Client: Which surface of the target does this antibody Fv cover?

Consultant: The target is a DUF4304 domain-containing protein, and the binder lies across several strands, their connecting loops and some neighboring helix residues. The structures and binding changes here are computed predictions, not measurements.

Client: Here is the target: MTFRINNLNYNLTELVRRLGYRPIGYTPQNELNCVRPLGGDYPRFHIYLKEDPRIITFNIHLDQKKPSYEGTAAHAGDYESDAVKQEVEWLKKVIYESA

And here is the starting binder: VH: QVQLVQSGAEVKKPGSSVKVSCKASGGSFDNSVFSWVRQAPGQGLEYLGWIIPMYGKTKYNEKFKGRVTITADKSTSTAYMELSSLRSEDTAVYYCAREIYGDDPSDPSEEYWGQGTMVTVSS VL: DVVMTQSPLSLPVTLGQPASISCRSSQSLVNIFGNSFLYWFQQRPGQSPRRLIYKASNRDSGVPDRFSGSGSGTDFTLKISRVEAEDVGVYYCMQMRHNPFTFGQGTKLEIK

Consultant: Numbering runs sequentially along each chain. Binder residues carry HC for heavy chain or LC for light chain; all others are the target's. Each variant is compared with the reference, the best design so far.

Client: Take HC Y to W at position 101, LC M to L at position 96 and LC F to Q at position 101. The tyrosine touches R4, D52 and I55, the methionine P53, and the phenylalanine R54. Is the set positive, negative or null for affinity?

Consultant: Negative, by prediction, so the start remains the reference. No reliable pose emerges to show which substitution is responsible.

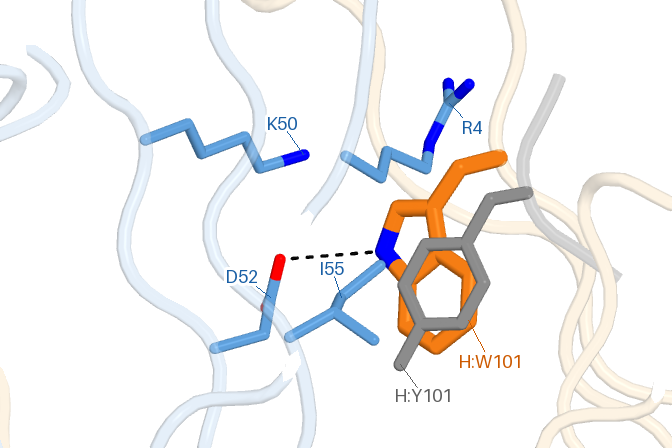
HC Y to W at position 101 near R4, K50, D52 and I55, with the old side chain gray, the new orange and target residues blue. Dashes in these pictures mark polar contacts in a single prediction; the description keeps to bonds found in a majority of the models.

Client: With only HC Y to W at position 101, replacing that same tyrosine, how does binding compare?

Consultant: It is predicted to be comparable, so tyrosine stays. Tryptophan keeps R4 and I55 but loses D52, while LC M96 gains R54. Either aromatic ring seems able to cover this patch.

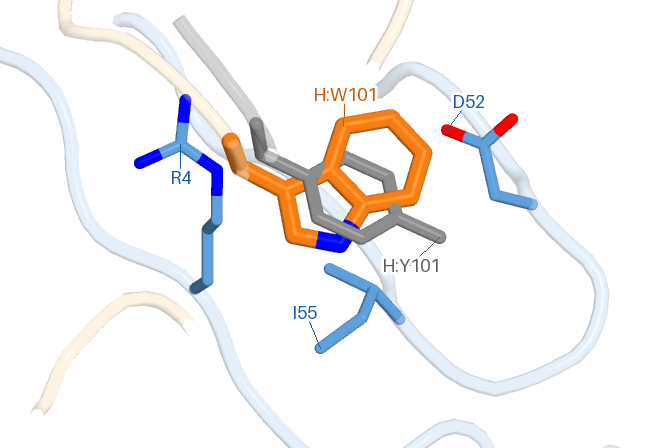
HC Y to W at position 101, with target R4, D52 and I55.

Client: HC P105 rests on T57, and its backbone hydrogen-bonds to K50. Should P to N at position 105 be avoided?

Consultant: No, it boosts predicted binding and joins the reference. Asparagine keeps T57, and HC W50 and the HC T58 backbone gain hydrogen bonds to N6, although the K50 bond and one from LC K55 to E51 disappear. The benefit may come from the interface settling differently.

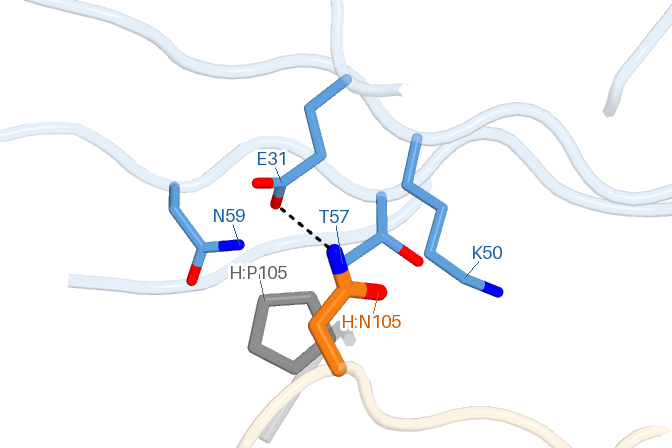
HC P to N at position 105, with target E31, K50, T57 and N59.

Client: Rate HC G to D at position 102, HC N to S at position 105 and LC R to Y at position 97 together. The glycine backbone bonds to R4, the asparagine touches T57, and the arginine hydrogen-bonds to N9.

Consultant: Strongly negative for expected affinity. Without a dependable pose, the contacts cannot explain it.

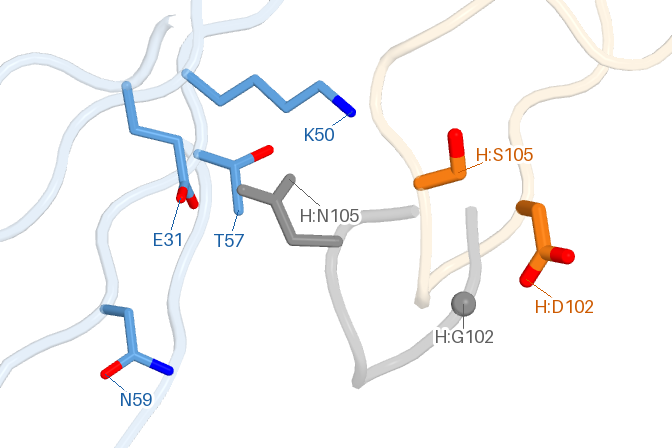
HC N to S at position 105 and G to D at position 102, with target E31, K50, T57 and N59.

Client: HC K57 lies against N6 and Y96. Following K to Q at position 57, how does the binder compare?

Consultant: It is predicted to bind worse than the reference. Glutamine keeps N6 but loses Y96, a contact that may matter in this setting.

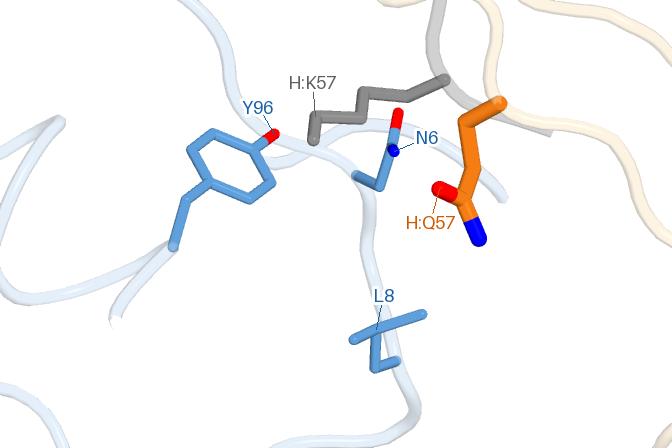
HC K to Q at position 57, with target N6, L8 and Y96.

Client: LC F37 covers E51, D52 and P53. Should I avoid F to Q at position 37?

Consultant: Yes, computed binding drops sharply, and the pose becomes uncertain. The ring probably gives this stretch a flat support that flexible, polar glutamine cannot.

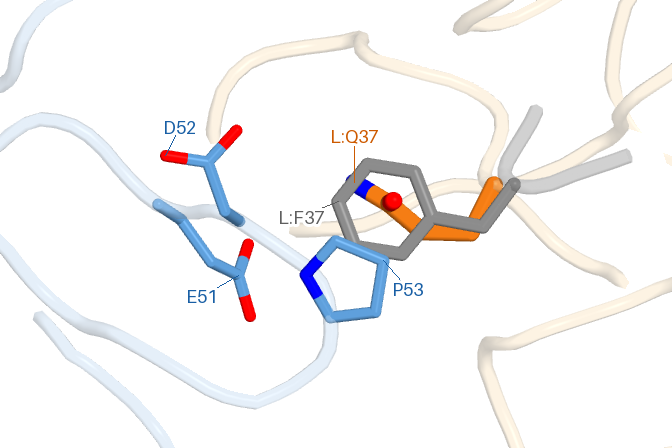
LC F to Q at position 37, with target E51, D52 and P53.

Client: How would you rate HC Y to W at position 101, HC G to S at position 102 and LC Y to H at position 39? In order, the old residues touch D52 and I55, bond to R4, and touch P53.

Consultant: Heavily negative, as modelled, with no trustworthy pose. Tryptophan alone is neutral in the starting binder, which casts suspicion on the other two without separating them.

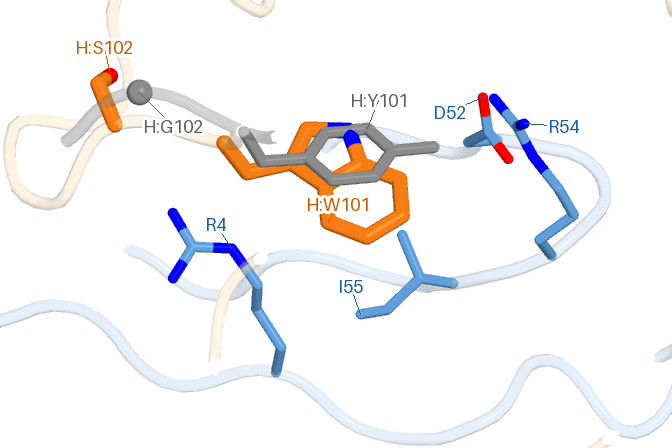
HC Y to W at position 101 and G to S at position 102, with target R4, D52, R54 and I55.

Client: How does binding compare after LC Y to I at position 39, replacing just that ring against P53?

Consultant: It is expected to be weaker. Isoleucine makes no lasting target contact, LC F101 loses P53, and HC W50 and HC T58 lose their N6 bonds. The shorter side chain probably cannot reach the proline.

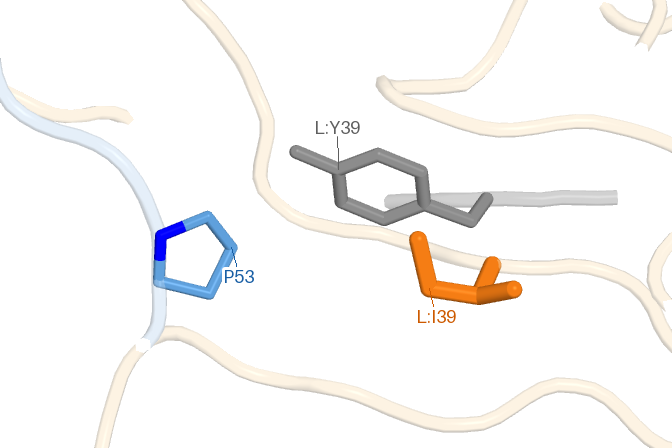
LC Y to I at position 39, with target P53.

Client: LC R97 hydrogen-bonds to N9. Is R to Y at position 97, on its own, one to avoid?

Consultant: Yes, predicted binding falls steeply. No pose is convincing, but a rigid ring may fit poorly where flexible arginine reaches N9. This substitution could suffice to explain the earlier triple variant containing it.

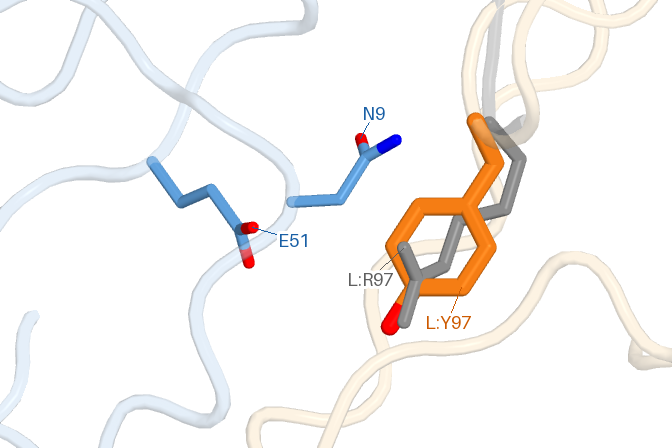
LC R to Y at position 97, with target N9 and E51.

Client: LC N35 only grazes N30. Is N to V at position 35 positive, negative or null?

Consultant: Positive for predicted affinity, and it is carried forward. Valine settles against N30, suggesting that a compact, nonpolar side chain fits this part of CDR-L1 more snugly.

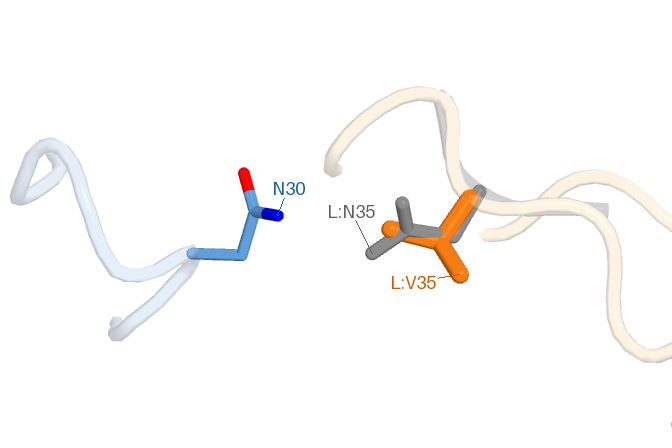
LC N to V at position 35, with target N30.

Client: HC Y55 hydrogen-bonds to the R4 backbone and touches R4 and Y96. How does Y to F at position 55 compare?

Consultant: Modelled binding is worse. Phenylalanine touches R4 and I5 but lacks the hydroxyl for that bond, which is the likely cost. HC N31 also loses its bond to R4.

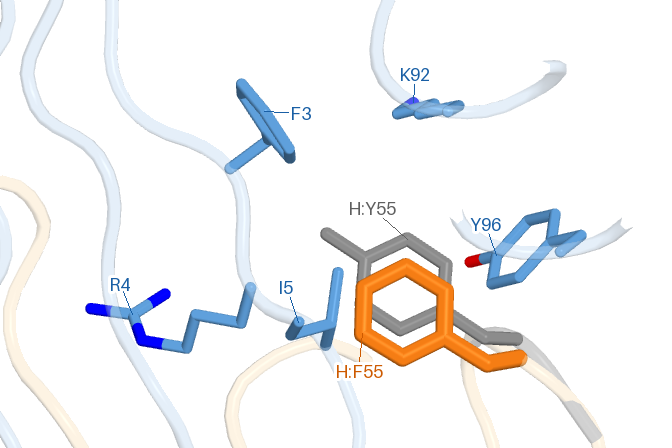
HC Y to F at position 55, with target R4, I5 and Y96.

Client: Consider HC K to Q at position 57, HC G to P at position 102 and LC F to L at position 33. The lysine touches Y96, the glycine backbone bonds to R4, and the phenylalanine covers L12, Y26, N30, E31 and L32. Should this set be avoided?

Consultant: No, predicted binding improves, and all three enter the reference. Glutamine hydrogen-bonds to N6. Proline keeps the R4 bond and may stiffen CDR-H3. Leucine holds the same patch except E31, adding a backbone bond to N30. None earns individual credit, and the glutamine alone is unfavorable in an earlier reference.

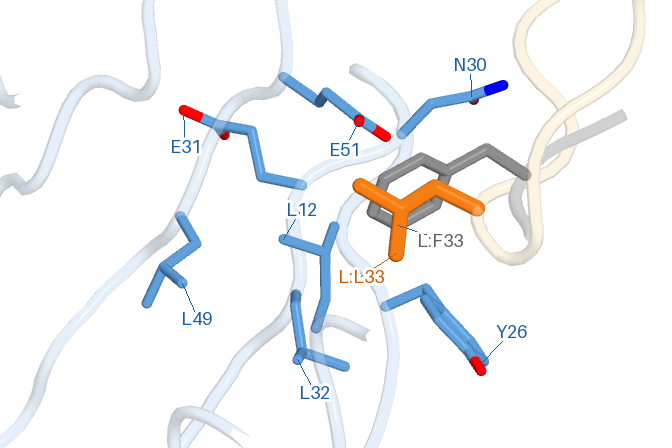
LC F to L at position 33, with target L12, Y26, N30, E31 and L32.

Client: Rate HC I to Q at position 52, LC L to T at position 33 and LC K to T at position 55. The isoleucine touches R54, the leucine holds the patch just described, and the lysine bonds to the E51 backbone and salt-bridges D52.

Consultant: Negative, the predictions say. Glutamine moves to N6, LC T33 loses L12 and L32, and LC T55 has no stable contact. Losing both hydrophobic packing and a charge pair plausibly accounts for it.

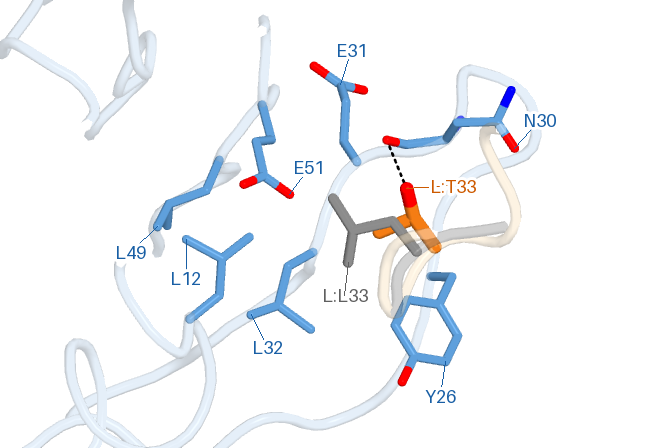
LC L to T at position 33, with target L12, Y26, N30 and L32.

Client: Take HC N to Q at position 105, LC N to R at position 31 and LC F to Y at position 37. HC N105 now touches N59 and bonds through its backbone to K50, while LC N31 hydrogen-bonds to E51 and LC F37 leans on it. How does this variant compare?

Consultant: It is predicted to bind far worse. Glutamine merely brushes R4 and T57, although arginine salt-bridges E51 and tyrosine hydrogen-bonds to it. The larger side chains may displace their neighbors, since HC D104 loses R4 and LC L33 loses L12.

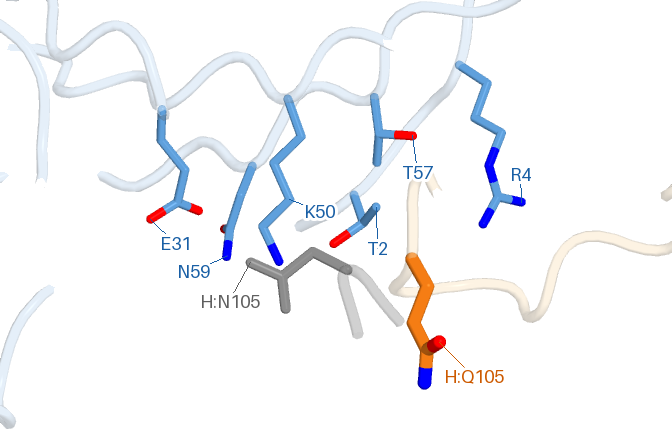
HC N to Q at position 105, with target R4, K50, T57 and N59.

Client: HC W50 lies against R54. Should W to Q at position 50 be avoided?

Consultant: Yes, expected binding drops greatly. Glutamine still touches R54 and bonds to its backbone and to N6, but HC Y47 loses its R54 bond. New polar contacts apparently cannot replace a broad ring beside the arginine.

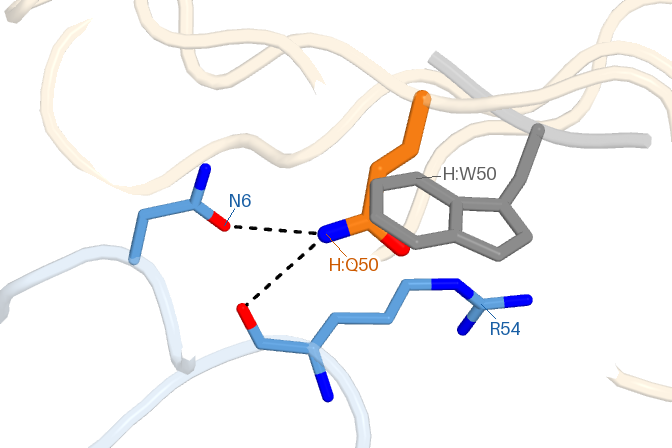
HC W to Q at position 50, with target N6 and R54.

Client: Rate HC N to P at position 105, restoring proline where asparagine meets K50 and N59.

Consultant: Null for predicted affinity, so asparagine stays. Proline keeps both contacts and adds T2, while HC D107 loses its salt bridge to K50. Asparagine's earlier advantage seems to depend on the surrounding sequence.

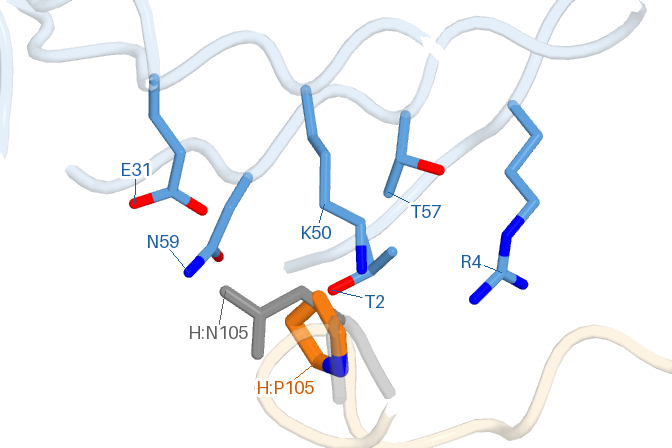
HC N to P at position 105, with target T2, K50 and N59.

Client: On HC, take W to Y at position 50, Y to D at position 55 and E to M at position 99. The tryptophan touches R54, the tyrosine bonds to the R4 backbone and touches I5 and N6, and the glutamate salt-bridges R54. How does binding compare?

Consultant: It is computed to be worse than the reference. HC Y50 keeps R54 and bonds to N6, HC D55 bonds to Y96 instead of R4, and HC M99 scarcely reaches R54. The lost salt bridge and backbone bond are plausible causes, though this variant isolates neither.

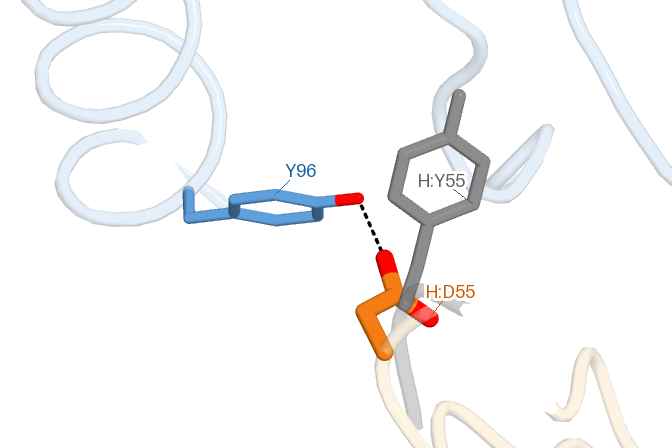
HC Y to D at position 55 with target Y96, the old binder overlaid on the new pose.

Client: Which design is best overall?

Consultant: The one carrying HC Q57, HC P102, HC N105, LC L33 and LC V35. It is predicted to bind far better than the start, with a confidently modelled interface: VH: QVQLVQSGAEVKKPGSSVKVSCKASGGSFDNSVFSWVRQAPGQGLEYLGWIIPMYGQTKYNEKFKGRVTITADKSTSTAYMELSSLRSEDTAVYYCAREIYPDDNSDPSEEYWGQGTMVTVSS VL: DVVMTQSPLSLPVTLGQPASISCRSSQSLVNILGVSFLYWFQQRPGQSPRRLIYKASNRDSGVPDRFSGSGSGTDFTLKISRVEAEDVGVYYCMQMRHNPFTFGQGTKLEIK

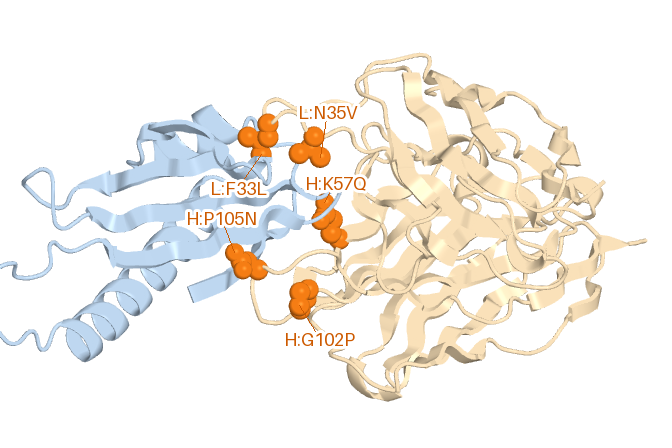
The final complex, with the target pale blue, the binder pale orange and side chains that differ from the start as orange spheres.

Client: What does this target want from a binder?

Consultant: The predictions favor enclosing R54 with rings at HC W50 and LC F101, a negative charge at HC E99, and hydrogen bonds from HC S35 and HC Y47. Along E51 to P53, they favor aromatics at LC F37 and LC Y39, a small polar residue at LC N31 and a positive charge at LC K55. The R4 region suits the hydroxyl of HC Y55, an aromatic at HC position 101 and backbone bonds from CDR-H3. Nonpolar LC L33 and LC V35 suit the patch around L12, Y26 and N30.

They argue against glutamine in place of HC W50 or LC F37, tyrosine in place of LC R97, and removing the HC Y55 hydroxyl. Extra hydrogen bonds do not ensure better predicted binding when existing contacts are lost to make them.